Our target is the bacterial bacillithiol system protein YtxJ: MVDITSVEQAEALISGAKERPLIVFKHSTRCPVSGRAAGEVEAFSRTPEAAGVTLARVLVVEDRPVSLWLAERLQTPHASPQALLVADGKVVWTASHFGVTADAMASALRGLAGKG

We start from this 93-residue minibinder: NLEKEFKRAVRRFARRRYEEEFESEEDEIGRRLFEEILEEYMRQILSRKYRRFARKYRGMGISERELFMGFQQSVYDKIMEEVDRRKEELLAQ

Predicted starting complex, target first:
């Protein structure tokens, strides 16, 4: 899983999502709800669907400017925890709070035109 | 009553989170916007908003304590989104 700590890095990952889907996980180390979501992301990382995706994480407090930039760049209101699926440079699925589950991420990837 | 208790809990949570995130920052404009927007948000019926939030996650084995904590976080996220938007508008002048 890639840790995003700069806008330049975030833009490079989004550009790469034109070929390989990207999941951005917005995480707070100070929030139990986000800790539950982080466990779900780890569980997802062990699924077959995870082999076809780039997983990246941004720490919403420590790297707040990057997190806010992502919200604007991807036209998706900020939330924490939040997972965004980026394909072809745009967000095709999001979930926040308790909606961030391994099953939801796997299902969203299956929705990308039959790719697993 | 329940509504008063909801508002008290949400205010306390939001202020604590704000202090934790901005403890070392000197931002009088940001702090003033936070307090104003927090009170604007408190004019809504929070118990109704909580029930709608919790309904989305029915059947997932999430405790009432966790659900309420998640709701408080979601409210804080919305307040801070508006704080950041209004700060951007002021800086663009």
């Amino acid at each position: 899983m890639v840790d995003i700590t700069s806008v330049e890095q975030a833009e490079a990952l989004i550009s790469g999502a034109k070929e390989r889907p990207l999941i951005v996980f917005k995480h707070s180390t100070r929030c139990p709800v986000s800790g539950r979501a982080a466990g779900e992301v780890e569980a997802f990382s062990r699924t077959p669907e995870a082999a076809g995706v780039t997983l990246a994480r941004v720490l919403v407090v420590e790297d707040r400017p990057v997190s806010l930039w992502l919200a604007e760049r991807l036209q998706t209101p900020h939330a924490s925890p939040q997972a965004l699926l980026v394909a072809d440079g745009k967000v095709v699925w999001t979930a926040s709070h308790f909606g961030v589950t391994a099953d939801a991420m796997a299902s969203a990837l299956r929705g990308l035109a039959g790719k697993g | 009553n329940l509504e008063k208790e909801f508002k008290r809990a949400v205010r306390r949570f939001a202020r604590r989170r704000y202090e934790e995130e901005f403890e070392s920052e000197e931002d009088e404009i940001g702090r003033r916007l936070f307090e104003e927007i927090l009170e604007e948000y408190m004019r809504q019926i929070l118990s109704r908003k909580y029930r709608r939030f919790a309904r989305k996650y029915r059947g997932m084995g999430i405790s009432e304590r966790e659900l309420f904590m998640g709701f408080q976080q979601s409210v804080y996220d919305k307040i801070m989104e508006e704080v950041d938007r209004r700060k951007e508008e002021l800086l663009a002048q």

The site is built mostly from the target's loops. Its F98 is surrounded by the binder's F53, Y57, I62 and L67, and its A79 and S80 meet the binder's D77. The target's R36 forms a salt bridge with the binder's E66, and its R64 pairs with the binder's E21 and D84.

Every structure and every change in binding here is computed, not measured. Each round mutates the best binder so far, which we call the reference.

## Round 1

With R15K/R16E/F22H/M42L, predicted affinity increases, and this becomes the reference. Only position 22, in the first helix, touches the target. Phenylalanine rested against the target's R64, whereas histidine hydrogen-bonds to it, plausibly a better match for a charged group. The binder's M60 and E81 also pick up the target's R36 and P77, while D84 loses its salt bridge. No single mutation can claim the gain.

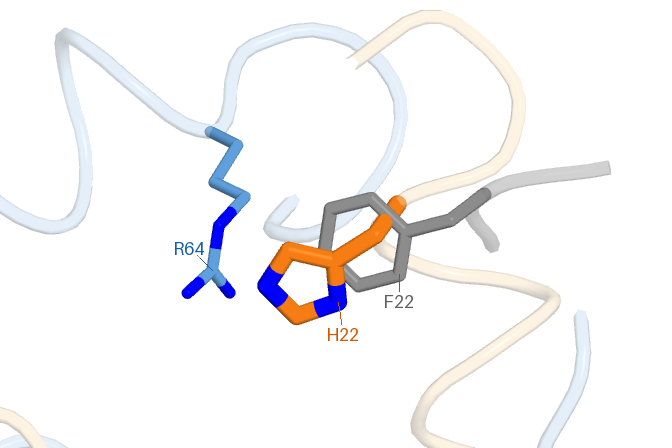
F22H beside the target's R64, with the old side chain gray, the new one orange and the target blue. Dashes in these pictures mark polar contacts in a single prediction; some don't hold up in repeat predictions, and the text doesn't count them.

## Round 2

E20Q/E23W/I62L/D77E scores far below the reference. In the fourth helix, the binder's D77 lies against the target's A79 and hydrogen-bonds to its H97 and S80 backbone. Glutamate keeps all of that, but the binder's M60, L67 and M69 lose contacts, so the longer side chain may disturb the wider fit. The other mutations could also be responsible.

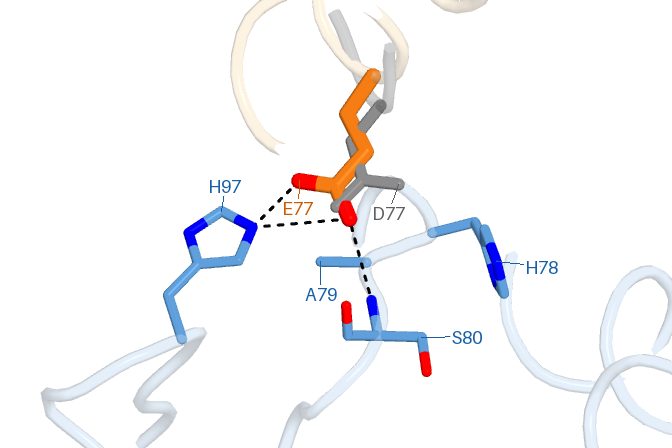
D77E with the target's H78, A79, S80 and H97.

## Round 3

R17L/E23W/L67M/D77T brings a large decrease in predicted affinity. Methionine 67 still meets the target's F98, but threonine 77, short and uncharged, drops the hydrogen bond to the target's S80 backbone. That is a plausible cost, although positions 17 and 23 also lose their light contact with the target's R30.

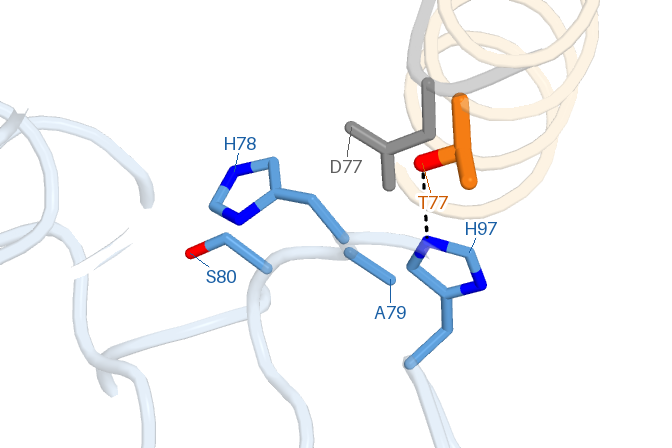
D77T with the target's H78, A79, S80 and H97.

## Round 4

For E21I/D77Q, predicted affinity decreases sharply. Isoleucine 21 trades a salt bridge with the target's R64 for packing against its V61. Glutamine 77 keeps the target's S80 but loses its A79 and H97. Position 77 may need both aspartate's length and its charge, though it has never changed alone.

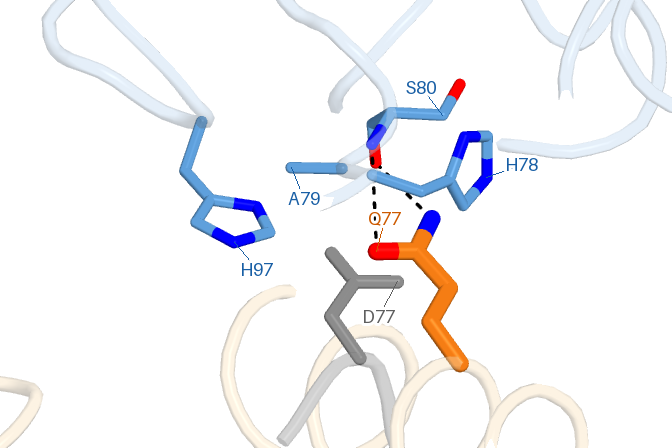
D77Q with the target's H78, A79, S80 and H97.

## Round 5

K4R/H22A/I45N/E64R scores about level with the reference, which we keep. Three of these positions make no lasting target contact. Alanine 22 gives up the hydrogen bond to the target's R64, while the binder's E21 gains a backbone one. So the histidine looks dispensable, perhaps because its neighbor compensates.

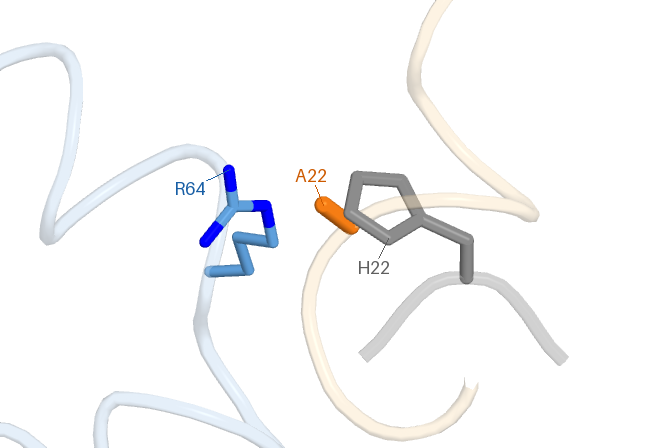
H22A beside the target's R64.

## Round 6

Next is E20I/Y41K/E66F/L90I, which scores far below the reference. The binder can no longer be placed reliably, so we have only the old contacts to reason from. Of these positions, the clearest belonged to E66, in the fourth helix, and phenylalanine cannot reproduce its salt bridge with the target's R36.

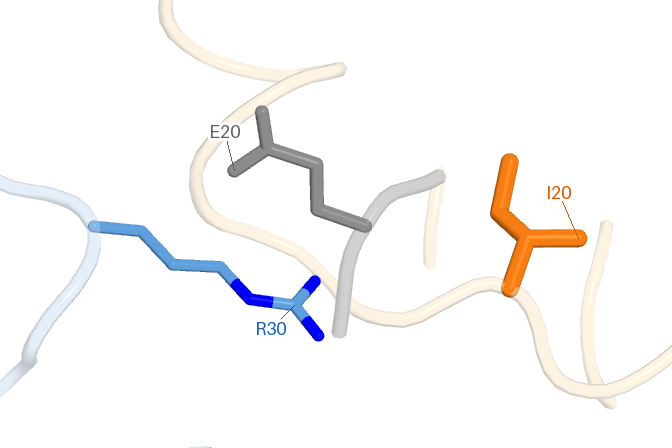
E20I near the target's R30, with the variant laid onto the earlier pose.

## Round 7

M60Y/L67I decreases predicted affinity substantially. In the loop before the fourth helix, position 60 loses its backbone hydrogen bond to the target's R36. Isoleucine 67 only grazes the target's F98, where leucine packed against it. Branching closer to the backbone may leave it a poorer fit for the ring.

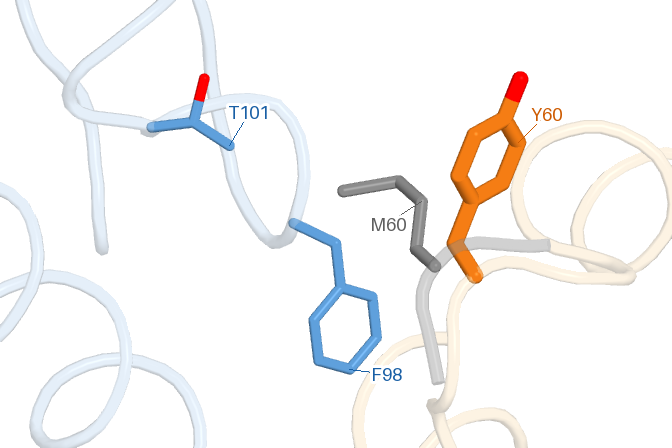
M60Y with the target's F98 and T101.

## Round 8

With E23W/I62V, the design lands far below the reference. Valine 62, one carbon smaller, keeps the target's F98 but loses its R36. Tryptophan 23 again finds no lasting partner. New contacts appear elsewhere, so the contacts explain this large drop poorly.

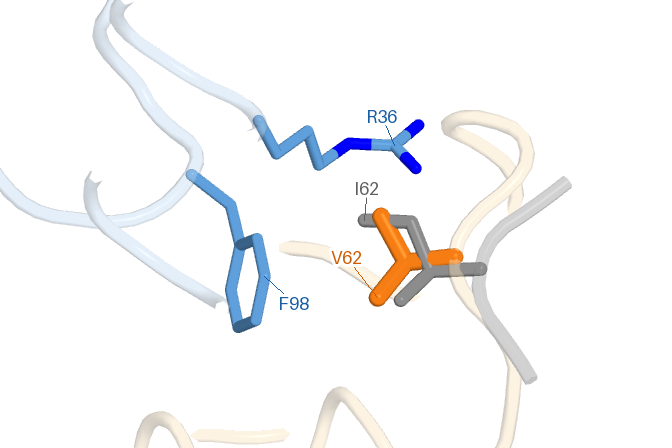
I62V with the target's R36 and F98.

## Round 9

E20K/E81Q leaves predicted affinity essentially unchanged, and the reference stays. Lysine 20 skims the target's R30, much as glutamate did. Glutamine 81 keeps the target's P77 and adds a hydrogen bond to its H78 backbone. Meanwhile, the binder's E25 replaces E21 as the partner of the target's R64. Neither original charge appears essential.

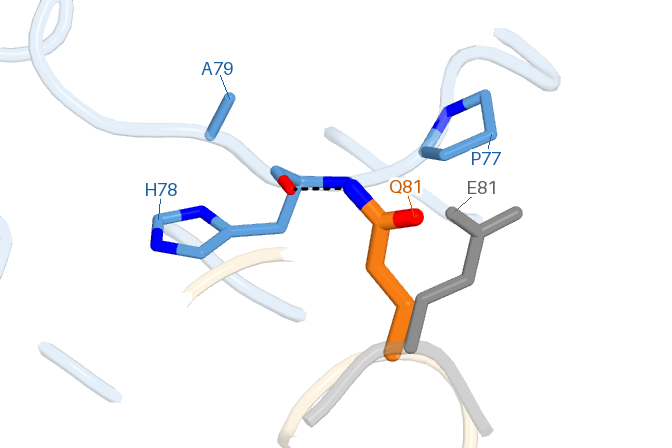
E81Q with the target's P77, H78 and A79.

## Round 10

Predicted affinity decreases with E21M/F53I. Methionine 21 exchanges the salt bridge to the target's R64 for packing and a backbone hydrogen bond. In the third helix, isoleucine 53 no longer reaches the target's F98. Losing that ring-against-ring contact may cost something, as may losing the charge.

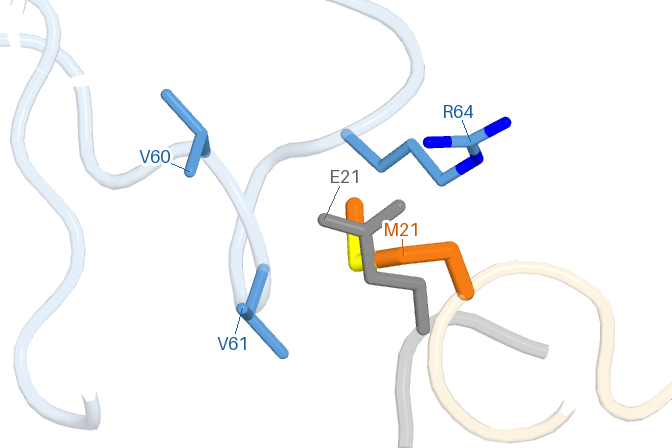
E21M with the target's V60, V61 and R64.

## Round 11

E20V/E23Q/G61I/L67A scores far below the reference, and no dependable binding arrangement emerges. Three of these positions touched the target only lightly. The other, L67, rested on the target's F98, and alanine is probably too small to fill that space.

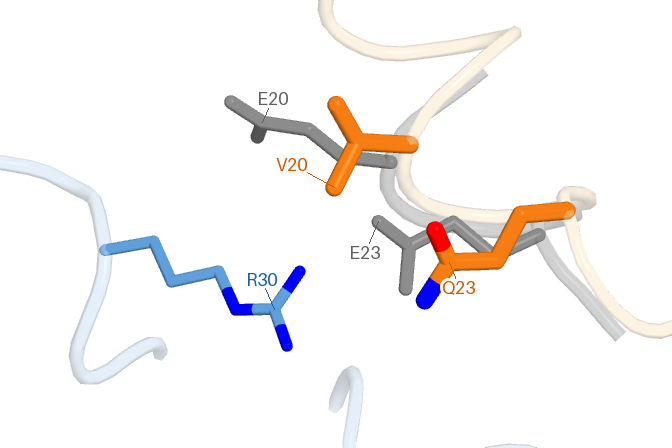
E20V and E23Q near the target's R30, with the variant laid onto the earlier pose.

## Round 12

R17M/Y57M produces a steep decrease in predicted affinity. Position 17 loses its faint contacts with the target's R30 and C31. Methionine 57 still touches the target's F98, but a flexible chain may support it less well than a flat ring. The contacts do not settle which matters.

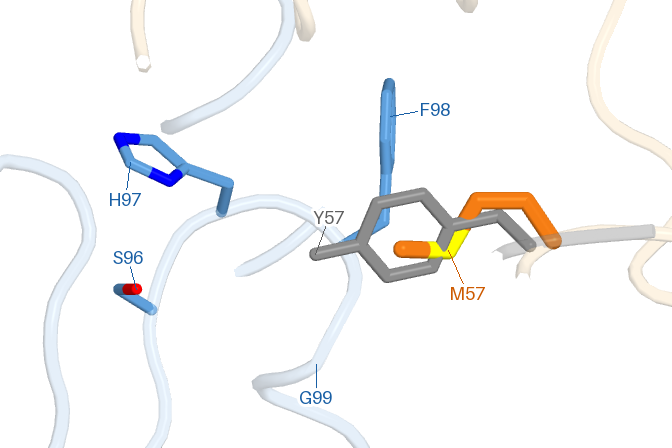
Y57M with the target's S96, H97, F98 and G99.

## Round 13

E20I/Y50F/E66L/E81N comes in far below the reference, with no trustworthy placement on the target. Once again, a hydrophobic residue replaces the acid that paired with the target's R36. But E20I is also shared with round 6, so we cannot yet separate the two.

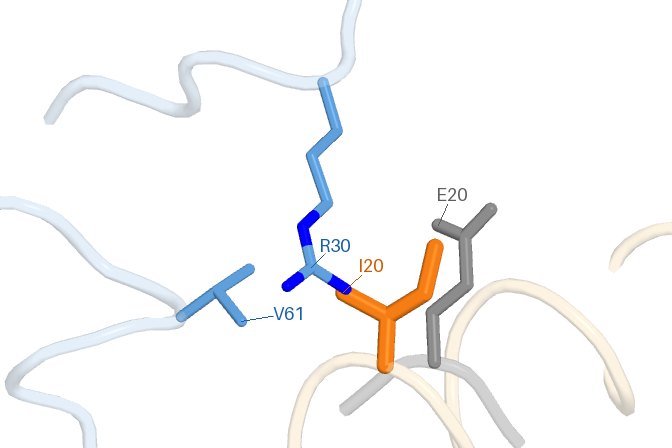
E20I near the target's R30 and V61, with the variant laid onto the earlier pose.

## Round 14

With G61L/E88N, the design scores above the reference and replaces it. Leucine 61 takes over from M60 the backbone hydrogen bond to the target's R36, so any benefit may come through the loop's shape. Asparagine 88 removes a negative charge near the target's E72, probably easing repulsion. The binder's E25 also replaces E21 at the target's R64. Either mutation could account for the gain.

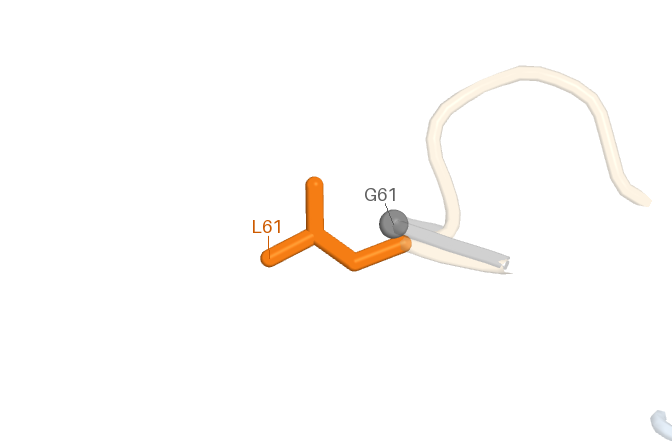
G61L, with no target residue close enough to be drawn.

## Round 15

For N1S/I62L, predicted affinity decreases markedly. Position 1 has no lasting target contact, which points to position 62. Leucine there touches the target's F98 and R36, but the neighboring L61 loses its backbone hydrogen bond to that arginine. This loop seems sensitive to side-chain shape, even at equal size.

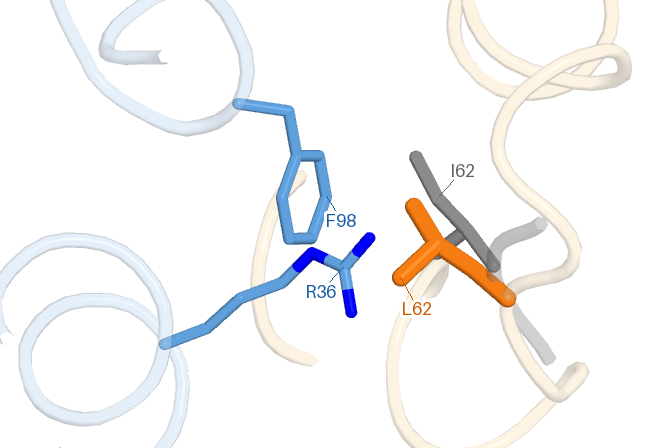
I62L with the target's R36 and F98.

## Round 16

I62L/E81Q scores far below the reference. The binder shifts: position 62 leaves the target's F98, position 81 leaves its P77, and the binder's H22 and E25 release its R64. E81Q was tolerated in round 9, on the earlier reference, so I62L is the likelier cause.

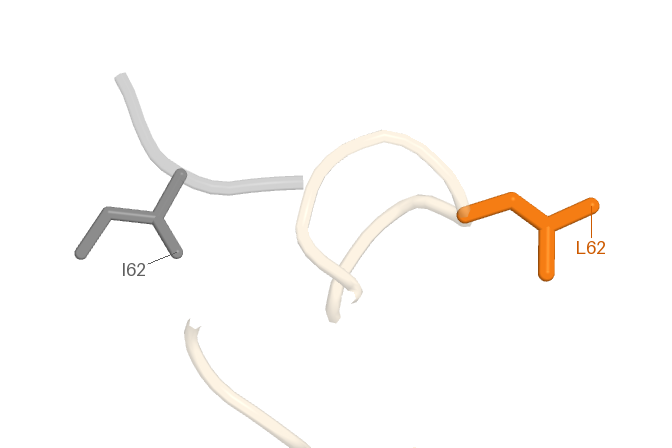
I62L, with the old binder laid onto the new pose and no target residue close enough to be drawn.

## Round 17

With R17E/E66M, there is a large decrease in predicted affinity, and the binder's position becomes uncertain. One mutation reverses a charge at the edge of the site. The other removes the acid facing the target's R36, this time with E20 intact.

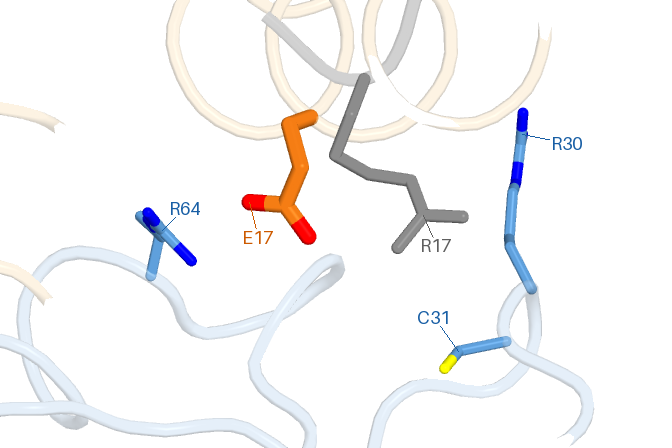
R17E with the target's R30, C31 and R64.

## Round 18

E19G/E66M scores far below the reference, again without a reliable placement. E19 made no lasting target contact, although glycine could weaken its helix. Every replacement of E66 has now ended this way, whatever accompanied it, which strongly suggests that its salt bridge anchors the binder.

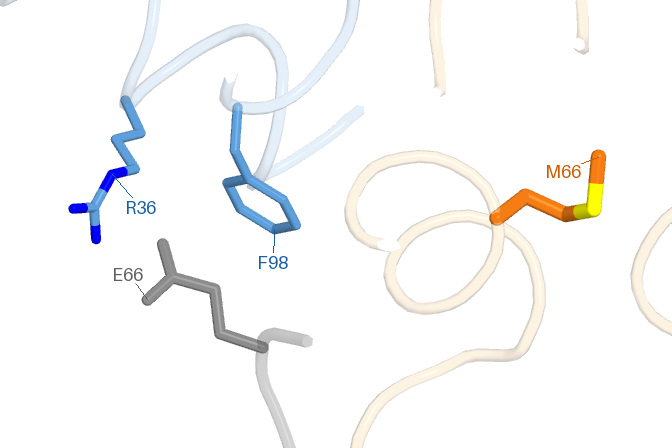
E66M with the target's R36 and F98, the variant laid onto the earlier pose.

## Round 19

M60W/M80D decreases predicted affinity greatly and leaves the binding arrangement unresolved. The binder's M60 lay against the target's F98, where tryptophan may be too bulky. M80 had no lasting target contact, but aspartate there could destabilize the binder's fourth helix.

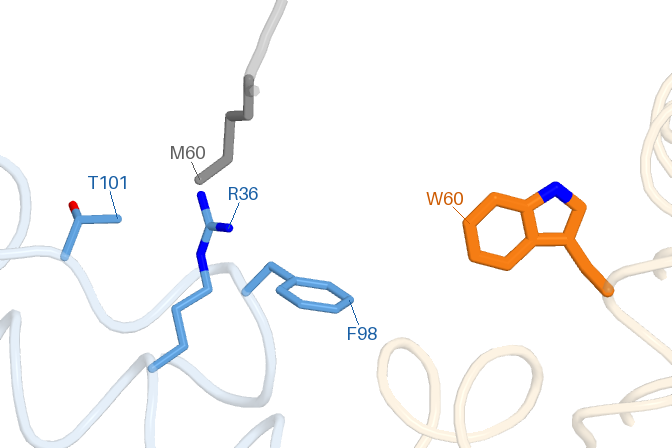
M60W with the target's R36, F98 and T101, the variant laid onto the earlier pose.

## What the target wants

The best design overall comes from round 14: NLEKEFKRAVRRFAKERYEEEHESEEDEIGRRLFEEILEEYLRQILSRKYRRFARKYRGMLISERELFMGFQQSVYDKIMEEVDRRKNELLAQ

It carries R15K/R16E/F22H/M42L/G61L/E88N. Its predicted affinity is far above the starting design's, and its interface is modelled with confidence.

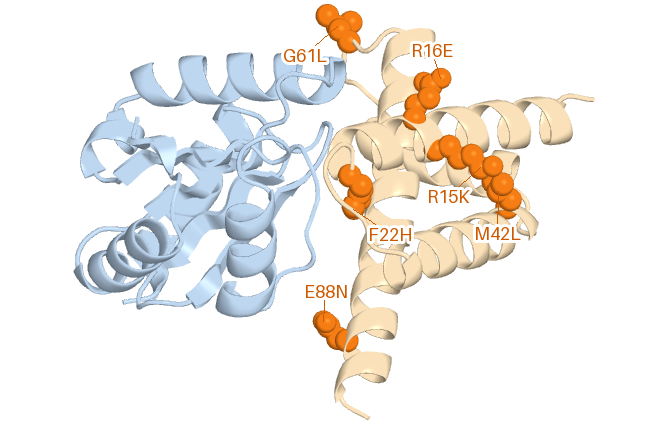
The final complex, with the target pale blue, the binder pale orange and the side chains that differ from the start as orange spheres.

The predictions favor a closely fitted hydrophobic pocket around the target's F98: aromatic rings at binder positions 53 and 57, methionine at 60, isoleucine at 62 and leucine at 67. They favor glutamate at 66 for the target's R36, with a backbone hydrogen bond from the nearby loop, and aspartate at 77 for the target's S80 and H97. The target's R64 appears more flexible, accepting an acid from either 21 or 25, and binder positions 20, 22 and 81 tolerate some change.

They argue against hydrophobic residues at 66, reshaping the pocket even conservatively, and perhaps an acid at 88 near the target's E72. Because mutations always came in groups, each of these preferences remains an inference.